# Exploring a minibinder for a DUF429 protein

The target is a DUF429 domain-containing protein from Candidatus Altarchaeota.

Target sequence: MKVVGIDLAGNPKNDTGFCSMEVKDDKKHVSTQILHSDSEIIDKLKEIKPELIAIDAPLTYKGVNRKCDNDLQKYGALPVTLRGMEVLAKRGTKLADELKRMNFKFIEVFSTATAKILGFHDKKETVMQKNLIKSGIEGDVGRRFLTKDELDAIFAAMTAYLYVSNSTETIGDDNESIIIPKV

Starting binder: MEKKRPPSKQRPPDDDPAAGVDDSPEGRARRAAFAAEHFGPIDPDFTPGADDEAQLLDYWRRNPQ

Computed backbone of the complex, before any changes:
């Protein structure tokens, strides 16, 4: 089984974290990288053909605050009406439309909430990386220093895994929702 | 927040690791048990109080790939 986590940046000039997680015999092996353009993201998705894609970005934009963001404010969720978040939400919506046309399965997630819920969140990337290693995540996480963008992509991929394992809950409403772990 | 660049990712501006969760000993234990159930309990050889960067370098040295 393969899942993908994406820590999408609003501006393609900024780093997008991309994580492929392969699950075999209950072992979770991650490969992470930095991508920029939508074409790079889509090309990797076509190569991997994941069962599910988790995207840490708003995948809907209607010019008003979303219930799912309000409901997750306790974890620090930002509304799509903030200037930089508007750019991210517009990119996320466009990407989601493209993935739907290509028959990819995807969910919206919030990597910071996942990290907090699992007890892995810290302001130091090295602490988060140690927490991932201690939890049995293998691959790039155990071989080199990862950036915050790559770590958030891993948390997105972990949320996708929890989703296919029926261990998540849906926050928001029927049209705009975010998937988080259900403890 | 006026002095910071506009956000380009869904990330909290204040980095409180416990914001939104039950940070009592019982809450931490419950979240740890959930994480262990789904990702597995591994007892990596990390020394308390050591520099995190040094610990990661030592871990990679002892666990080559």
């Amino acid at each position: 089984m393969k899942v993908v986590g994406i820590d999408l940046a609003g501006n393609p000039k900024n780093d997008t974290g991309f994580c492929s997680m392969e699950v075999k015999d209950d072992k979770k092996h991650v490969s992470t990288q930095i991508l920029h353009s939508d074409s790079e993201i889509i090309d990797k998705l076509k190569e991997i053909k994941p069962e599910l894609i988790a995207i840490d970005a708003p995948l809907t934009y209607k010019g008003v605050n979303r219930k799912c963001d309000n409901d997750l404010q306790k974890y620090g969720a930002l509304p799509v009406t903030l200037r930089g978040m508007e750019v991210l939400a517009k990119r996320g919506t466009k990407l989601a439309d493209e993935l739907k046309r290509m028959n990819f399965k995807f969910i919206e997630v919030f990597s910071t909430a996942t990290a907090k819920i699992l007890g892995f969140h810290d302001k130091k990337e090295t602490v988060m990386q140690k927490n991932l290693i201690k939890s049995g995540i293998e691959g790039d996480v155990g071989r080199r220093f990862l950036t915050k963008d790559e770590l958030d992509a891993i948390f997105a991929a972990m949320t996708a895994y929890l989703y296919v394992s029926n261990s998540t809950e849906t926050i928001g409403d029927d049209n705009e929702s975010i998937i988080i772990p259900k403890v | 927040m006026e002095k910071k660049r506009p956000p380009s990712k869904q990330r909290p501006p204040d980095d409180d690791p416990a914001a939104g969760v039950d940070d009592s000993p019982e809450g931490r234990a419950r979240r740890a048990a959930f994480a262990a159930e789904h990702f597995g309990p591994i007892d990596p050889d990390f020394t308390p109080g050591a520099d995190d960067e040094a610990q990661l370098l030592d871990y990679w040295r002892r666990n080559p790939q």

All structures and binding effects here are computational predictions, not experimental measurements.

## 1. What does R11E+F34Y do?

The variant scores below the starting binder. Loop residue Arg11 forms salt bridges with target Asp7, Asp149 and Asp152, whereas glutamate finds no stable contact, and the binder shifts. In the first helix, Tyr34 keeps phenylalanine's packing and adds a hydrogen bond to the backbone of target Ser167. Charge repulsion at Glu11 is the likelier cause, though the mutations are not tested separately.

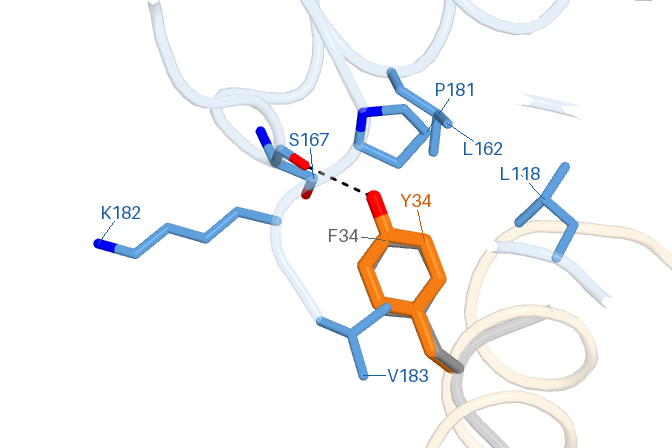
F34Y, with the old side chain gray, the new one orange, and target residues including Leu118, Leu162 and Ser167 blue. Throughout, dashed lines are the polar contacts of just the one model drawn; the text goes by what most predictions agree on, which may be fewer bonds.

## 2. How does P7I+G20S fare?

The modelled interaction gets weaker. Binder Pro7 rests against target Leu78 and Met85, while isoleucine only grazes Leu78. Further along the loop, Ser20 touches target Lys74 but loses glycine's backbone hydrogen bond to it. The binder shifts, suggesting that proline's rigidity or glycine's flexibility helps shape this loop.

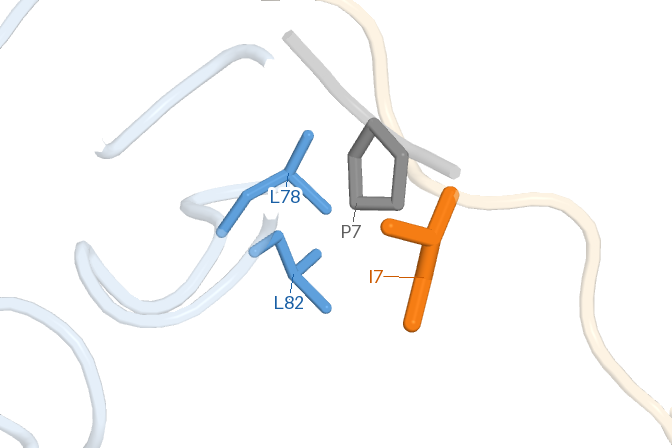
P7I near target Leu78 and Leu82, with the old binder overlaid on the new pose.

## 3. What happens with P7A+F34S?

This pair is predicted to be harmful. Binder Ala7 contacts target Asn14 instead of Leu78 and Met85. Binder Phe34 covers a largely hydrophobic target patch including Leu118, Leu162, Pro181 and Val183, which small, polar serine hardly reaches. Either loss of packing could matter.

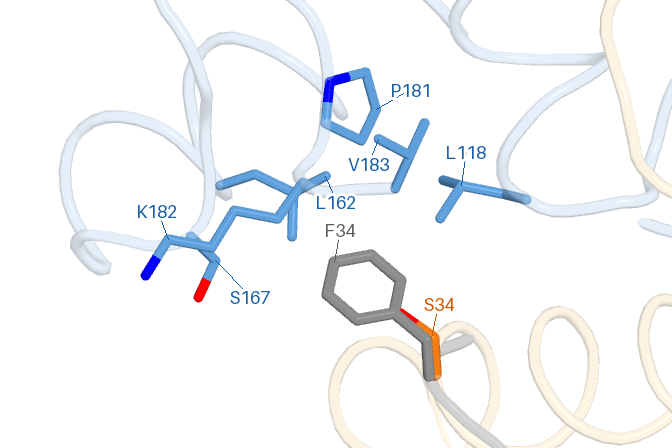
F34S beside target Leu118, Leu162, Pro181 and Val183.

## 4. What is the effect of F39N+E53R?

The variant scores far below the parent sequence and cannot be placed reliably on the target. In the parent, Phe39 in the first helix nestles among target Ile137, Met158, Tyr161 and Leu162, while Glu53 in the second touches target Phe145. Polar asparagine probably suits that hydrophobic site poorly, though the charge reversal may contribute.

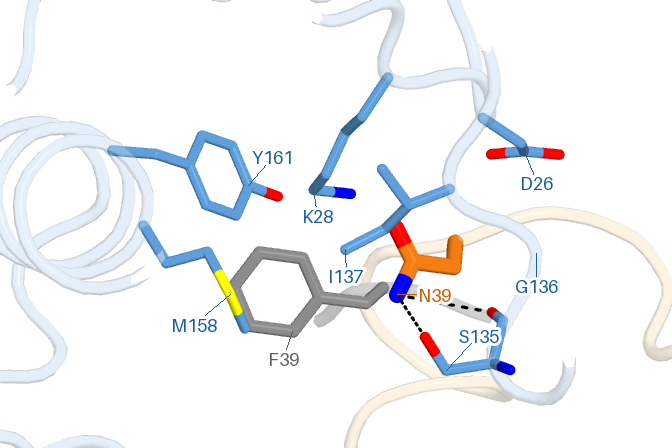
F39N with target Lys28, Ile137, Met158 and Tyr161.

## 5. Where does Y59W+W60F land?

It scores above the parent sequence, and both mutations carry forward. In the second helix, Trp59 retains tyrosine's contact with target Ile133 and also reaches Gly142, hydrogen bonding to its backbone. Binder Phe60 loses tryptophan's bond to that backbone but still lies along target Gly142 through Phe145. The rearranged rings may cover this surface better.

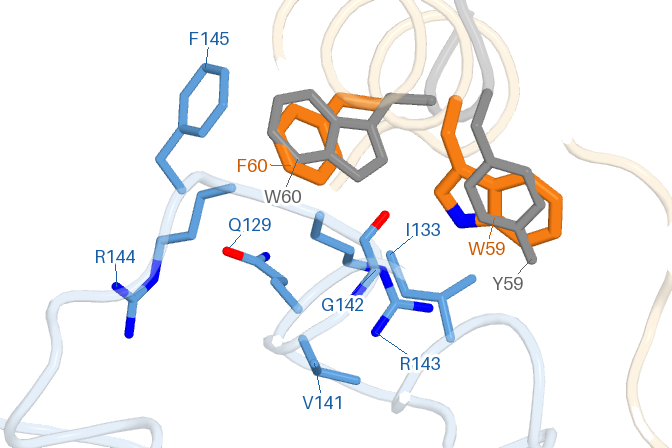
Y59W+W60F beside target Ile133, Gly142, Arg143 and Phe145.

## 6. What follows from R31K+D52Q?

The modelled interaction gets much weaker, leaving no trustworthy pose. In the parent's first helix, Arg31 hydrogen bonds to the backbone of target Lys116 and touches Ile117 and Val183. In its second, Asp52 pairs with target Lys124 and Lys130. Lysine lacks arginine's broad hydrogen-bonding tip and glutamine lacks a charge, so either could be responsible.

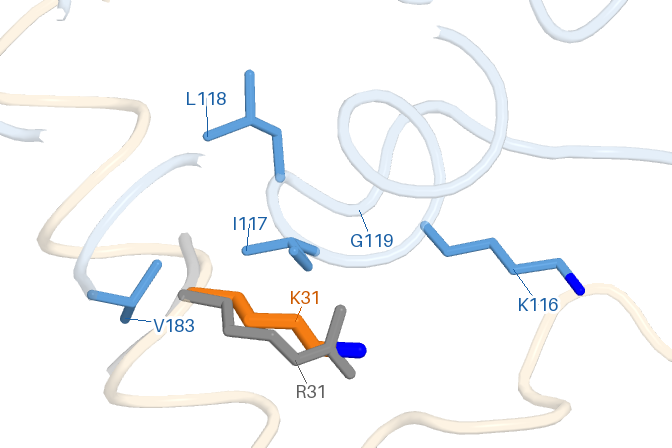
R31K near target Lys116, Ile117 and Val183.

## 7. How does P17N+D43S compare?

These loop mutations are predicted to be harmless, scoring about level with the parent sequence, which is retained. Binder Asn17 replaces proline's packing against target His121 with hydrogen bonds to His121 and Asp122. Binder Ser43 loses a backbone hydrogen bond to target Lys134, and some contacts near the binder's N-terminus disappear. Gains and losses may cancel.

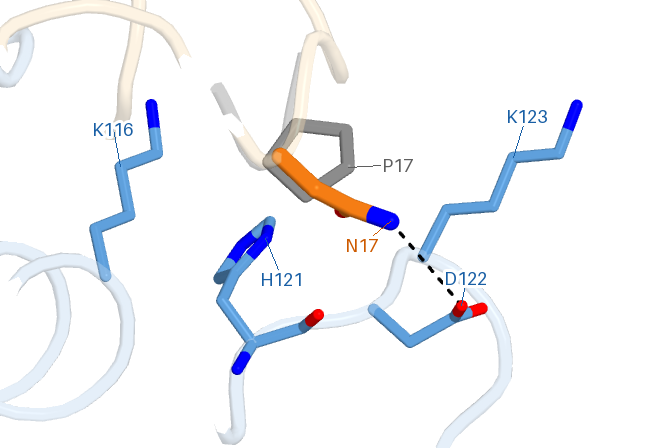
P17N beside target His121, Asp122 and Lys123.

## 8. What does H38K+F60H change?

The pair is predicted to be very harmful. In the first helix, Lys38 preserves histidine's contacts with target Lys28, Leu162 and Ser167. Binder His60, however, loses phenylalanine's hold on target Gly142 through Phe145. That points toward the smaller, more polar ring as the problem, without isolating it.

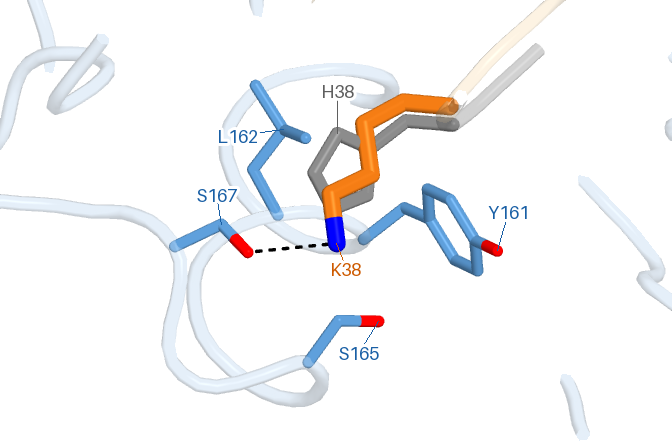
H38K with target Tyr161, Leu162, Ser165 and Ser167.

## 9. What about V21I+F60A?

This variant scores far below the parent sequence, and its placement is uncertain. Isoleucine modestly enlarges loop residue Val21, which touches target Lys116 and Ile117 in the parent. Alanine removes the whole ring of binder Phe60, plausibly the greater loss given the histidine variant.

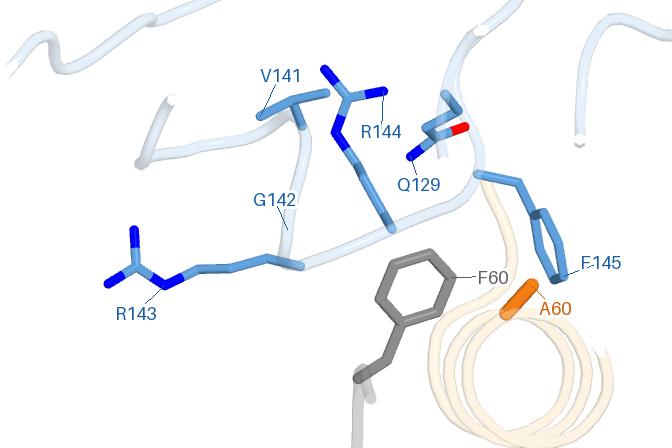
F60A overlaid on the parent's pose, near target Gly142, Arg143, Arg144 and Phe145.

## 10. How does D52N+L56F play out?

The modelled interaction weakens. Neutral binder Asn52 gives up the salt bridges to target Lys124 and Lys130 and contacts Arg143 instead. A helical turn away, binder Leu56 fits against target Thr126, Gln129, Lys130 and Phe145, whereas phenylalanine meets Ile133. Lost charge or added bulk may unsettle the second helix.

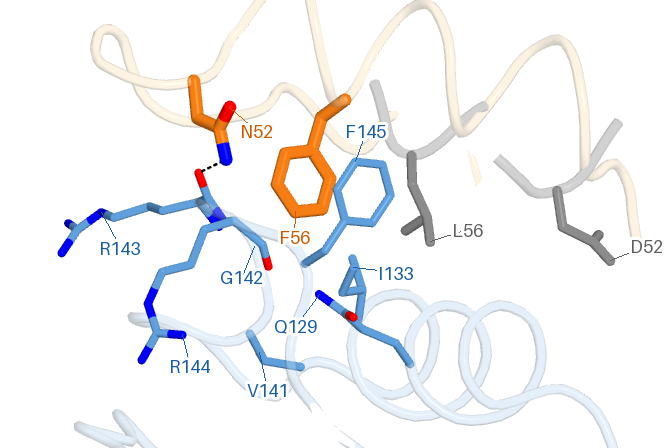
D52N+L56F with target Gln129, Ile133, Arg143 and Phe145.

## 11. What comes of P44V+Q55E?

The pair is predicted to be helpful and joins the parent sequence. Loop residue Pro44 has no lasting target contact, but valine settles against target Ile133 and Lys134. In the second helix, Glu55 turns glutamine's hydrogen bond with target Lys130 into a salt bridge. Both packing and charge pairing could contribute.

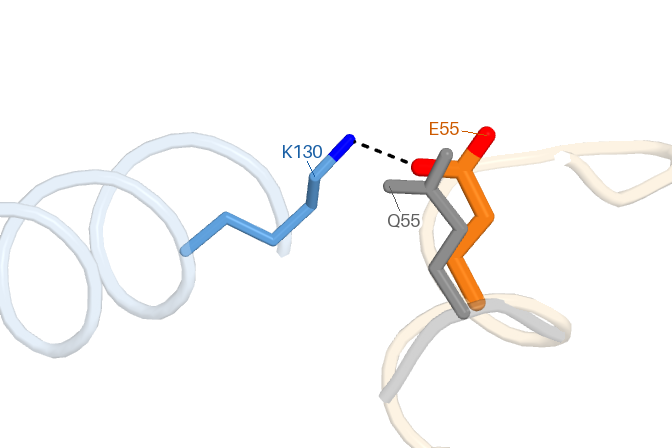
Q55E beside target Lys130.

## 12. How does Q10E+N63D perform?

It scores below the parent sequence. Loop residue Gln10 lies against target Ala77, Leu78, Met85 and Phe110 and hydrogen bonds to the Leu78 backbone. Glutamate loses these contacts and the binder shifts, perhaps because a charge replaces a hydrogen bond donor in nonpolar surroundings. Near the binder's C-terminus, Asp63 loses only a glancing contact with target Gly142.

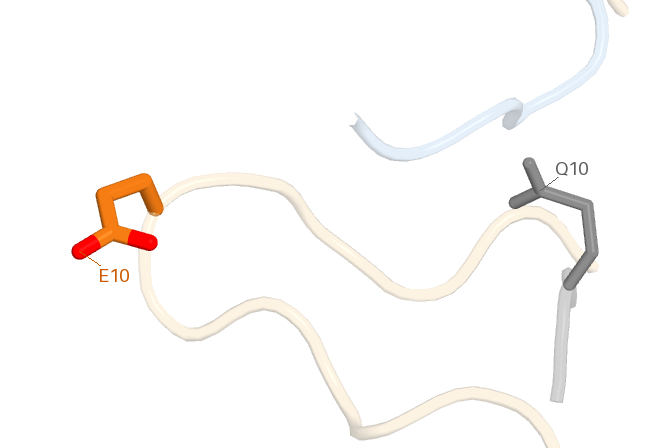
Q10E with the old binder overlaid on the new pose and no target residue close enough to draw.

## 13. What does G40N do?

The modelled interaction gets stronger, so the mutation is kept. Just after the first helix, Gly40 only brushes target Lys134 through Gly136. Asparagine supplies an amide that hydrogen bonds to the backbone of target Asp26, while binder Phe39 and Ile42 gain contacts with target Ile137 and Ile133, respectively. The new bond may steady this loop.

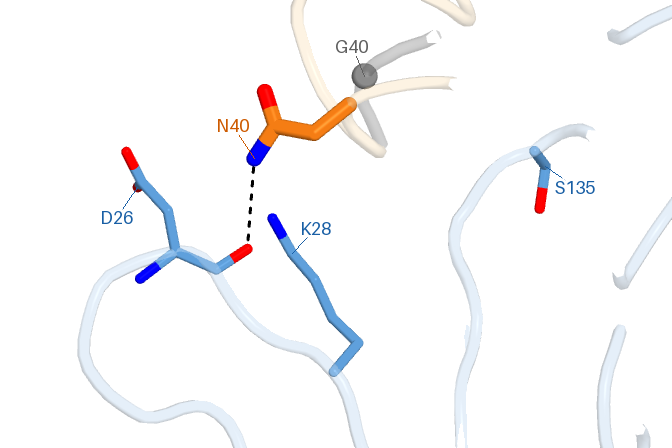
G40N near target Asp26, Lys28 and Ser135.

## 14. What happens with E55Y?

The mutation is predicted to be harmful. Binder Glu55 pairs with target Lys130, whereas tyrosine finds no steady partner. This single change suggests that negative charge is more useful here than an aromatic ring.

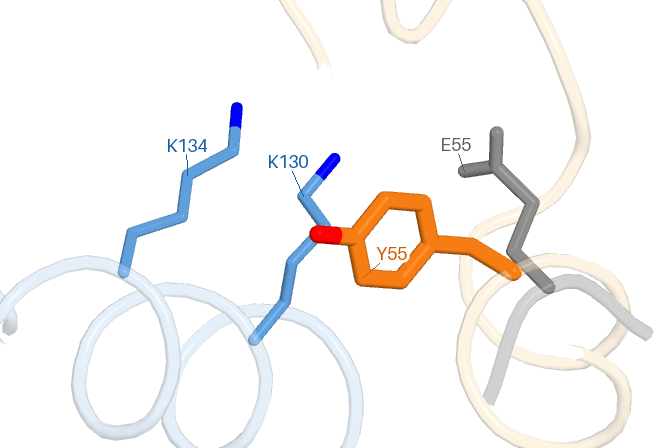
E55Y beside target Lys130 and Lys134.

## 15. How does F39L+E53Y fare?

The variant scores below the parent sequence. Binder Leu39 keeps target Lys28 and Met158 and gains Phe120, but loses Ser135, Ile137, Tyr161 and Leu162. Binder Tyr53 touches target Phe145, as glutamate does. Leucine may be too small for its site, although both variants at position 39 also remove binder Glu53.

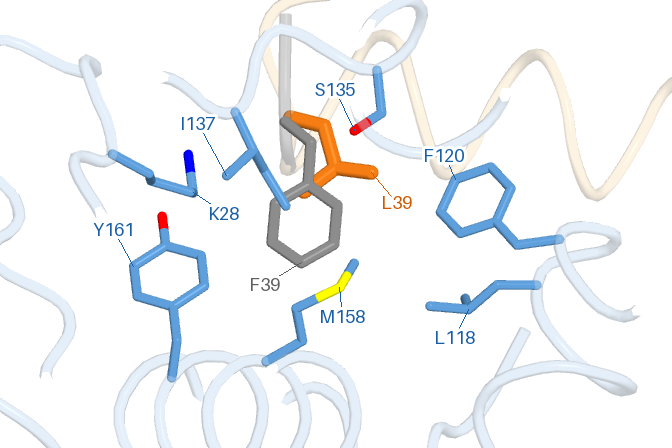
F39L among target Lys28, Phe120, Ile137, Met158 and Tyr161.

## What does this target want from a binder?

The best design carries G40N+P44V+Q55E+Y59W+W60F and scores far above the starting binder, with a confidently predicted interface.

Final sequence: MEKKRPPSKQRPPDDDPAAGVDDSPEGRARRAAFAAEHFNPIDVDFTPGADDEAELLDWFRRNPQ

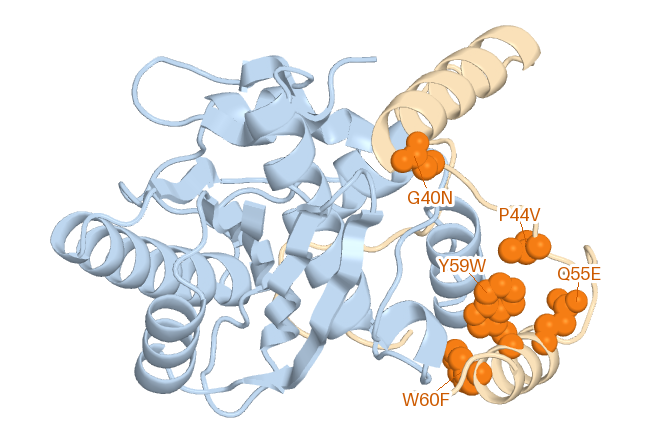
The final complex, with the target pale blue, the binder pale orange and the mutated side chains as orange spheres.

In the binder's N-terminal loop, the predictions favor keeping Pro7 against target Leu78 and Met85, neutral Gln10, and positive Lys9 and Arg11 facing the target's aspartates. Around the first helix, they favor Arg31, aromatic Phe34 and Phe39 on the hydrophobic surface near target Leu162, and Asn40 as a backbone hydrogen-bonding partner.

Further along the binder, they favor acidic Asp52 and Glu55 beside target Lys130, with nonpolar Val44, Leu56, Trp59 and Phe60 covering the region around target Ile133 and Phe145.

They disfavor acids at binder positions 10 and 11, smaller or more polar replacements at 34, 39 and 60, and loss of charge at 52 or 55. Only positions 40 and 55 are tested alone, so the other preferences are inferred from contacts and paired mutations.